# Nanobody substitutions against a Cupriavidus HTH iclR-type domain-containing protein

The target, an HTH iclR-type domain-containing protein from Cupriavidus: MCTPNPILPTGSPLRMPAKPSTPNGVQSLTRAFALLELLAEHHETGLTLQDLAIKAGIDRTTAHRMARFLEAAGYIEREPASKRLHLGTTAMSLGLRAMNRPPPGSVLVTRMKALARLTGDAVFLIVRIGDHGHCLHTEEGSHRIKSFHMLTGSSRLLGQGTGSMALLARLGNDAVRAHYERHRAEYEAGGLSLMKLMRGVERCRACGYALAGADGVAGVGYALPMAMHAEAAISIVSAASRMPVARRHEMGQIIGGMFAGD

The starting nanobody, numbered sequentially rather than by an antibody scheme: EVQLVESGGGLVQPGGSLRLSCAASGGTSSDSITGWFRQAPGKEREFVAAILSIDGATAYADSVKGRFTISADNSKNTAYLQMNSLKPEDTAVYYCAKIVPSFNFDWGQGTLVTVSS

Modelled complex:
Amino acid sequence: MCTPNPILPTGSPLRMPAKPSTPNGVQSLTRAFALLELLAEHHETGLTLQDLAIKAGIDRTTAHRMARFLEAAGYIEREPASKRLHLGTTAMSLGLRAMNRPPPGSVLVTRMKALARLTGDAVFLIVRIGDHGHCLHTEEGSHRIKSFHMLTGSSRLLGQGTGSMALLARLGNDAVRAHYERHRAEYEAGGLSLMKLMRGVERCRACGYALAGADGVAGVGYALPMAMHAEAAISIVSAASRMPVARRHEMGQIIGGMFAGD
Amino acid sequence: EVQLVESGGGLVQPGGSLRLSCAASGGTSSDSITGWFRQAPGKEREFVAAILSIDGATAYADSVKGRFTISADNSKNTAYLQMNSLKPEDTAVYYCAKIVPSFNFDWGQGTLVTVSS
Repeated sequence: MCTPNPILPTGSPLRMPAKPSTPNGVQSLTRAFALLELLAEHHETGLTLQDLAIKAGIDRTTAHRMARFLEAAGYIEREPASKRLHLGTTAMSLGLRAMNRPPPGSVLVTRMKALARLTGDAVFLIVRIGDHGHCLHTEEGSHRIKSFHMLTGSSRLLGQGTGSMALLARLGNDAVRAHYERHRAEYEAGGLSLMKLMRGVERCRACGYALAGADGVAGVGYALPMAMHAEAAISIVSAASRMPVARRHEMGQIIGGMFAGD
Repeated sequence: EVQLVESGGGLVQPGGSLRLSCAASGGTSSDSITGWFRQAPGKEREFVAAILSIDGATAYADSVKGRFTISADNSKNTAYLQMNSLKPEDTAVYYCAKIVPSFNFDWGQGTLVTVSS
């Protein structure tokens, strides 16, 4: 039986792009970051200028002017053929430089290396950006999974990964439902109903760690303590045959405790 | 290849203390995870405590938090479980274990702890 872990207070809301109706000296900054967050959420496919304006809730003329400024600064790049916008090289450089001090510093990386070596399994640092979990660091184990490949920088919806699920479980139920509704088509295409997502969230809250398994792959995920980083988690991934359910709970207790910050 | 030898078990009165030791030989890694598990008669084996030797990170089962302390002496390749405020429900065979690949463990042979008046 899992022991309950502390649950984040209700009211950790998902961030929404700011509406353009607020006259304020910082409104252009709020809008600019909202545009970058939207592009981060859709970075693989990109967004047209129209899509970006609609999603950000600003008029097209304003969106065009802001996008051109961010493009000139290198934060946005435009694909010539499709005209779709993506995150640019300046954003990439900024993120790479930030990783010179990864959360939470050298202790986390040391423990990730030890876990990968000792278990033989891959260990990932997952950070939430909007509605997605992004892999910022990978420690490979000796037991590579032929069909599984996660690259640094890759992303998934929060409900589609174990570290990401642990982060999703920090949100209140209304925020989780809203998250699902924003991405219903993608979740359904992957075979995940709202009911299954909510059950996963409930299990994660009860145990203090997330469990997941699909297509011969299994994983265990842990959100880092709020004091270390509110938006980061550790994910451990293995072949499902090597991660029996009983062992997942034992490892969840051991490894979760070690990342709890004591 | 790795051999684990537990010691320190015995009979103790409720409220007493015991210190268990787990000495490892034949191993080569200083970054091991060593744990203690216990099994009472007729019950399933349960996790008690674990320590990551490289930096001293620890984990405890809720039933023992505040009463038990795990530690390691890397120079002796030995882990210790200090058990204080012992209760009759702590009566069990205590096993030392090291994590190995495939989410499994190498086990010692166990040491009996009996908490009774």

All structures and binding effects here come from computation, not measurement.

## The CDR2 contacts

Q: The binder's Leu52 rests against the target's Arg111, Ala114 and Met258. Would L52D outcompete the starting design?

A: No, it is predicted to lose badly, with no reliable bound structure. Aspartate probably cannot replace leucine's nonpolar packing, even with an arginine nearby.

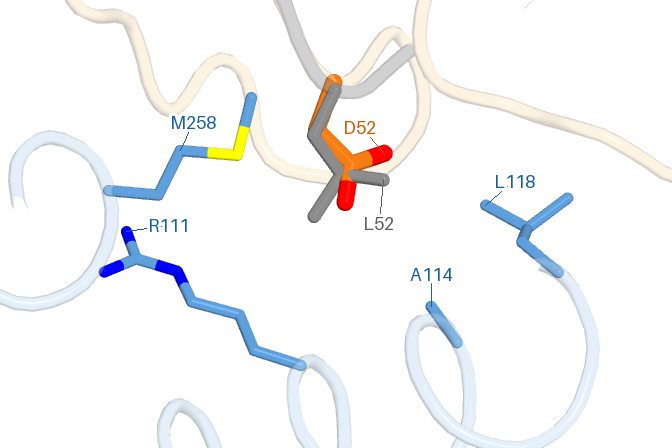
L52D overlaid on the earlier pose near Arg111, Ala114 and Met258, with the old side chain gray, the new one orange and target residues blue. These views use one predicted model apiece and draw its polar contacts as dashes; the text counts only contacts that most of the models share.

Q: The binder's Ala50 lies against the target's Ile254. Which way does A50F shift affinity?

A: Sharply downward, by prediction. No convincing complex forms, perhaps because a phenyl ring overfills a space that suits a methyl group.

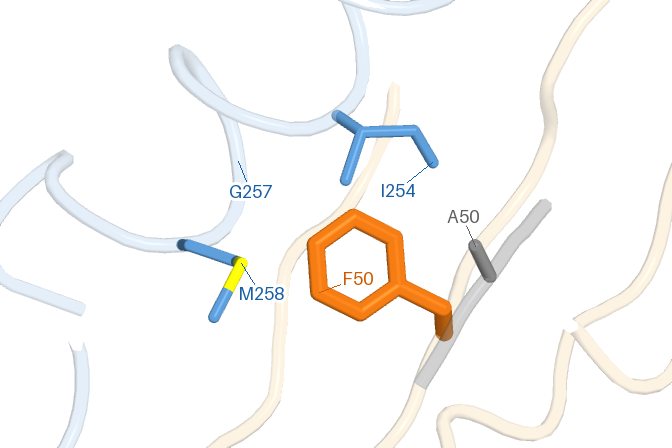
A50F beside the target's Ile254, Gly257 and Met258.

## CDR3 and the Arg117 edge

Q: The binder's Asp31 forms a salt bridge with the target's Arg117, and its Phe105 leans on Arg247. Is binding enhanced by D31S/F105L?

A: No, predicted binding is greatly diminished, and the pose is uncertain. The mutant removes both a charge and an aromatic ring, so neither loss can be blamed alone.

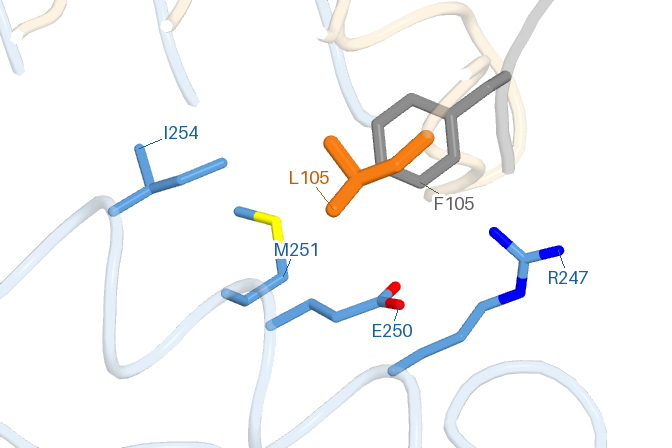
F105L near the target's Arg247, Glu250 and Met251.

Q: The binder's Phe103 contacts the target's Thr119, Asp121, Ile236, Met243 and Met251, and its backbone hydrogen-bonds to Arg247. Would F103W outcompete the running best?

A: Yes, the model suggests it would, and F103W is carried forward. Trp103 packs against Thr119, Arg247 and Met251, keeps the backbone bond and adds a hydrogen bond to Asp121. Indole probably suits this mixed pocket by combining a broad nonpolar face with a hydrogen-bond donor.

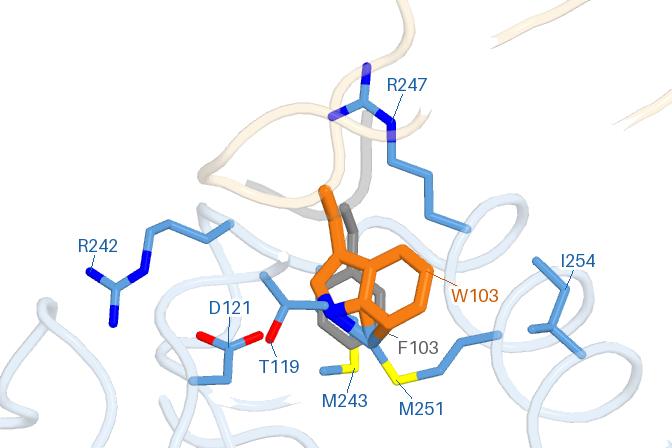
F103W among the target's Thr119, Asp121, Arg247 and Met251.

Q: The binder's Ile99 grazes the target's Leu118, while its Pro101 skims Leu118, Thr119 and His143. Which way does I99D/P101F move affinity?

A: Predicted affinity falls steeply, and no dependable pose emerges. A charge near nonpolar surface or a bulky ring in the loop could each be responsible.

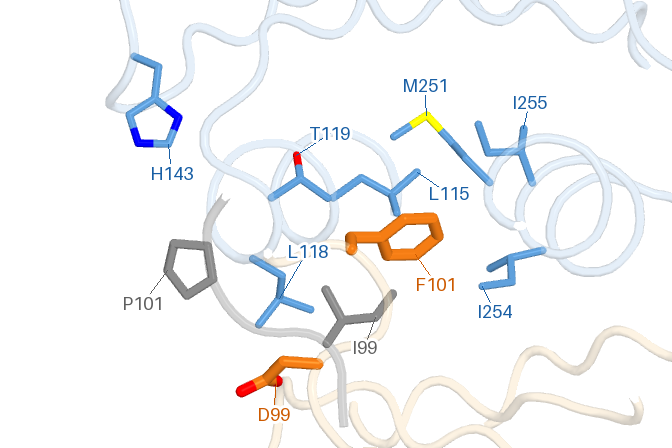
I99D/P101F overlaid on the earlier pose near the target's Leu118, Thr119 and His143.

Q: The binder's Val100 only brushes the target's Leu118. Does V100G enhance binding?

A: Yes, modelled binding is enhanced, and V100G joins the running best. Gly100 makes only faint contact with Leu118 and Thr119, but the binder's Ser102 gains a hydrogen bond to the target's His143. Glycine may let the loop settle more comfortably.

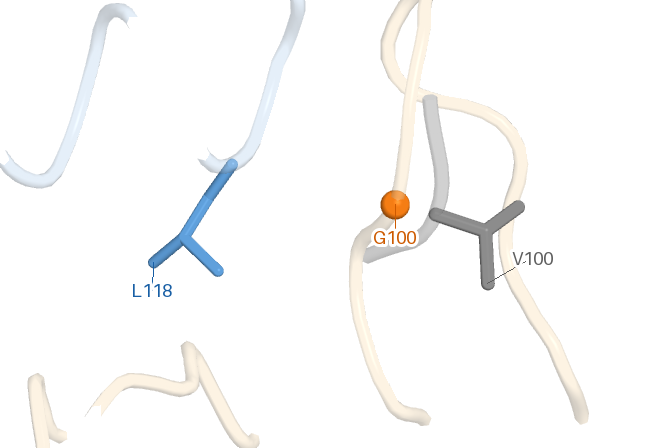
V100G next to the target's Leu118.

Q: The binder's Asp31 now touches the target's Leu118 as well as pairing with Arg117. Would D31Y beat the running best?

A: No, it is expected to lose. Tyr31 packs against Arg117 and hydrogen-bonds to it, but the salt bridge and Leu118 contact disappear. The large ring may fit this edge awkwardly.

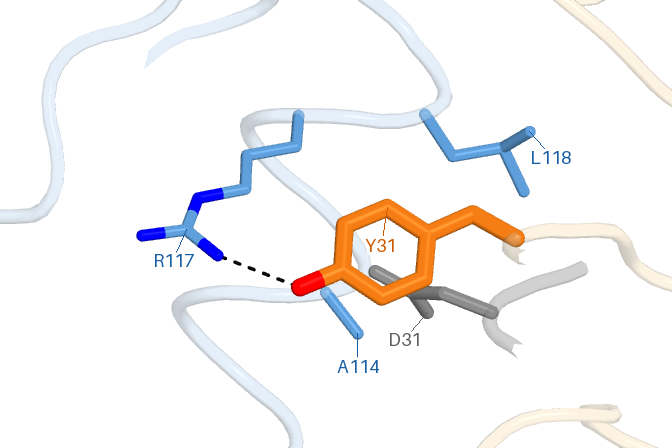
D31Y near the target's Ala114, Arg117 and Leu118.

Q: The binder's Trp103 nestles against the target's Thr119, Arg247, Met251 and Ile255, with hydrogen bonds to Asp121 and Arg247. In which direction does W103S shift affinity?

A: Far downward, according to the prediction. Ser103 hydrogen-bonds to Arg242, Arg247 and the Thr119 backbone, but the ring's packing is gone, and the binder's Ala57 and Ala59 also lose contacts. Polar bonds apparently cannot make up for an emptied pocket.

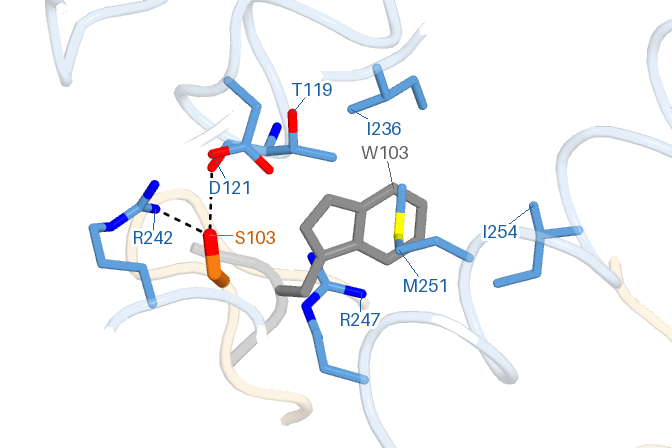
W103S near the target's Thr119, Arg242, Arg247 and Met251.

## The loops around Leu118 and Met258

Q: The binder's Thr58 lightly touches the target's Gly257, Met258 and Asp262, and its Pro101 skims Leu118, Thr119 and His143. Is binding enhanced by T58W/P101T?

A: No, computed binding is much diminished. Trp58 remains peripheral, while Thr101 gains a backbone hydrogen bond to Leu118. The binder's Ala57 and Ala59 lose contact with Met258 and Ile254 respectively, though other residues gain packing. The contacts do not clearly explain so large a drop.

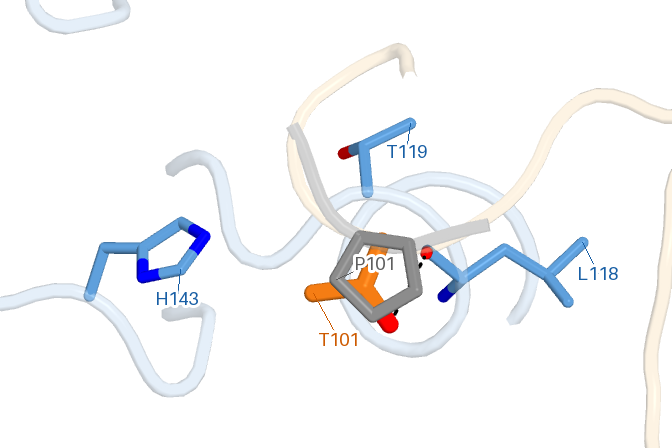
P101T beside the target's Leu118, Thr119 and His143.

Q: The binder's Ser32 grazes the target's Leu118, and its Asp55 forms a salt bridge with Arg111. Would S32M/D55Y outcompete the running best?

A: No, it plausibly loses in the model. Met32 still makes little contact, while Tyr55 trades Arg111 for packing against Ala114 and Leu118 and a hydrogen bond to Arg117. The binder's Asp31 also loses its salt bridge. The broken Arg111 pairing may matter, but neither substitution is tested alone.

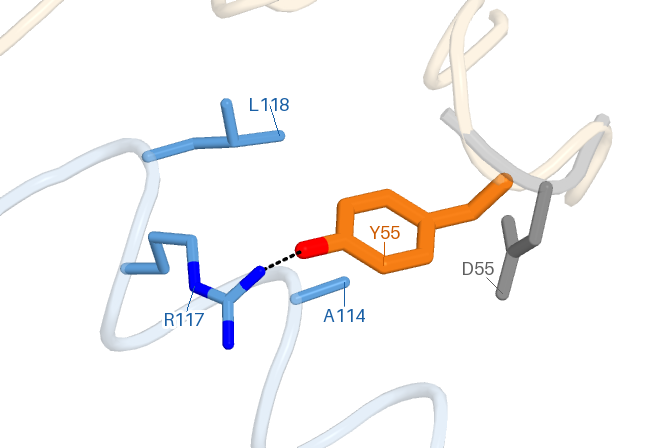
D55Y near the target's Ala114, Arg117 and Leu118, with the old binder overlaid on the new pose.

Q: The binder's Leu52 sits against the target's Arg111, Ala114 and Met258, and its Gly100 brushes Leu118 and Thr119. Which way does L52V/G100L shift affinity?

A: Strongly downward in the prediction, with no trustworthy complex. Valine may be too short for its patch, leucine may hinder the loop, or both.

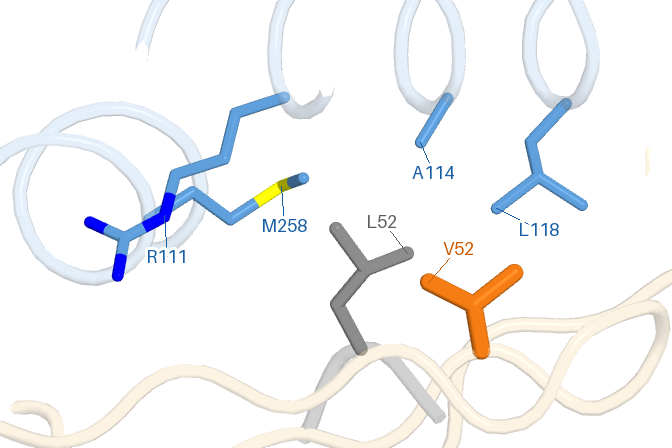
L52V near the target's Arg111, Ala114 and Met258.

Q: The binder's Asp31 contacts the target's Leu118 and pairs with Arg117. Does D31Q enhance binding?

A: No, predicted binding is essentially unaltered, so the running best stands. Gln31 packs against Arg117 and hydrogen-bonds to it, suggesting that a neutral side chain can serve here.

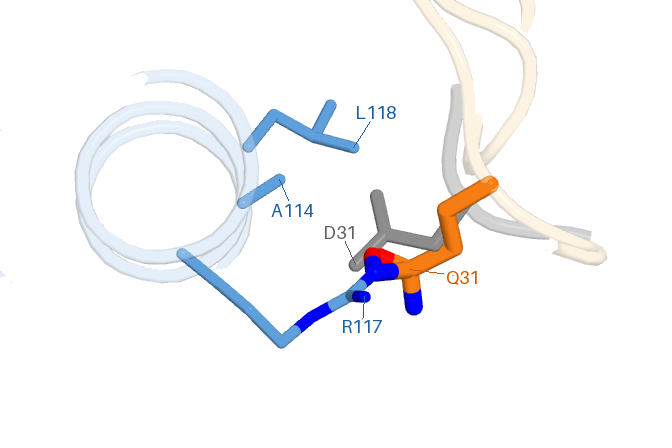
D31Q beside the target's Ala114, Arg117 and Leu118.

Q: The binder's Ile33 rests on the target's Leu118. Would I33F outcompete the running best?

A: No, it is expected to lose by a wide margin. Phe33 contacts Ile254 and Met258 instead, while the binder's Ala50, Ala57 and Ser102 each lose a contact. The ring probably pushes neighboring parts of the interface out of place.

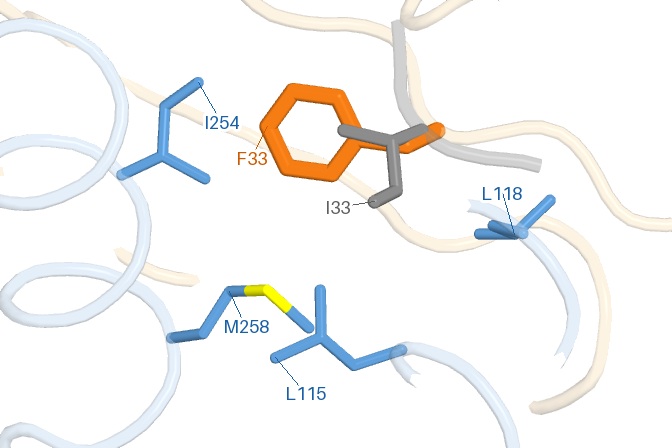
I33F among the target's Leu118, Ile254 and Met258.

## The Arg117 and Glu250 flanks

Q: The binder's Asp31 still lies against the target's Leu118 and forms a salt bridge with Arg117. Which way does D31I move affinity?

A: Neither way; computed affinity is about unchanged, and Asp31 stays. Ile31 packs against both residues without any charge, so this salt bridge seems dispensable.

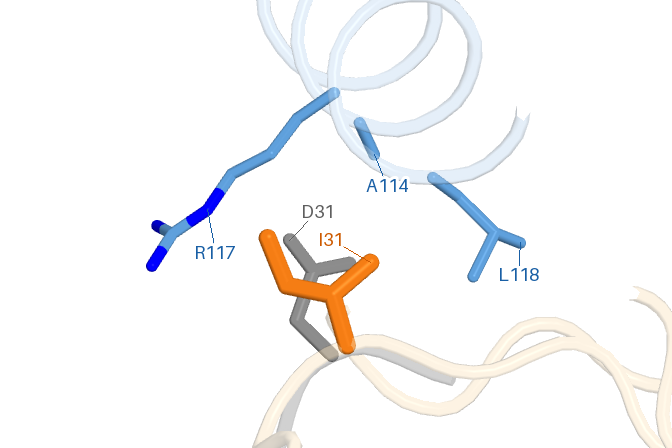
D31I near the target's Ala114, Arg117 and Leu118.

Q: The binder's Pro101 skims the target's Leu118, Thr119 and His143, and its Phe105 leans on Arg247 and Glu250. Is binding enhanced by P101D/F105K?

A: Yes, predicted binding is enhanced, and both substitutions are kept. Asp101 forms a salt bridge with Arg117, and Lys105 forms one with Glu250. The binder's Trp103 also gains a hydrogen bond to Glu250, although Ser102 loses its bond to His143. Matching charges on both flanks probably helps, but the credit cannot be divided.

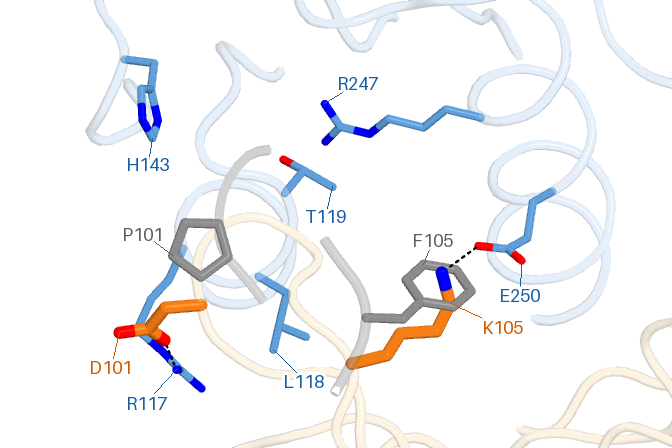
P101D/F105K near the target's Arg117, Leu118, Arg247 and Glu250.

## What this target wants

The best design overall carries V100G/P101D/F103W/F105K. It is predicted to bind far better than the start, with a confidently modelled interface.

Its sequence: EVQLVESGGGLVQPGGSLRLSCAASGGTSSDSITGWFRQAPGKEREFVAAILSIDGATAYADSVKGRFTISADNSKNTAYLQMNSLKPEDTAVYYCAKIGDSWNKDWGQGTLVTVSS

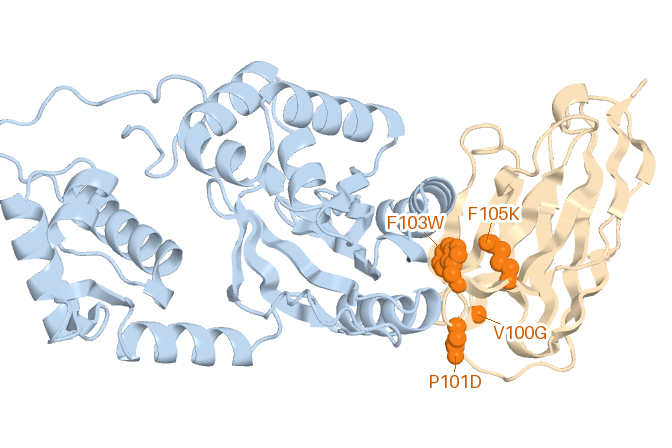
The final complex, with the target pale blue, the binder pale orange and side chains that differ from the start as orange spheres.

The predictions favor a snug nonpolar center against the target's helices. The binder's Ile33, Phe47, Leu52, Ala57 and Ala59 together cover the target's Leu118, Ile254 and Met258. Binder position 103 wants a large aromatic, with tryptophan the best tried, against the target's Thr119, Arg247 and Met251. Glycine at 100 seems to help CDR3 settle.

Around that center, the model favors opposite charges: the binder's Asp55 with the target's Arg111, Asp101 with Arg117, and Lys105 with Glu250, although none is tested alone. Binder position 31 is more forgiving, accepting aspartate, glutamine or isoleucine.

The predictions argue against phenylalanine at binder positions 33 and 50, tyrosine at 31, aspartate at 52 and a small polar residue at 103.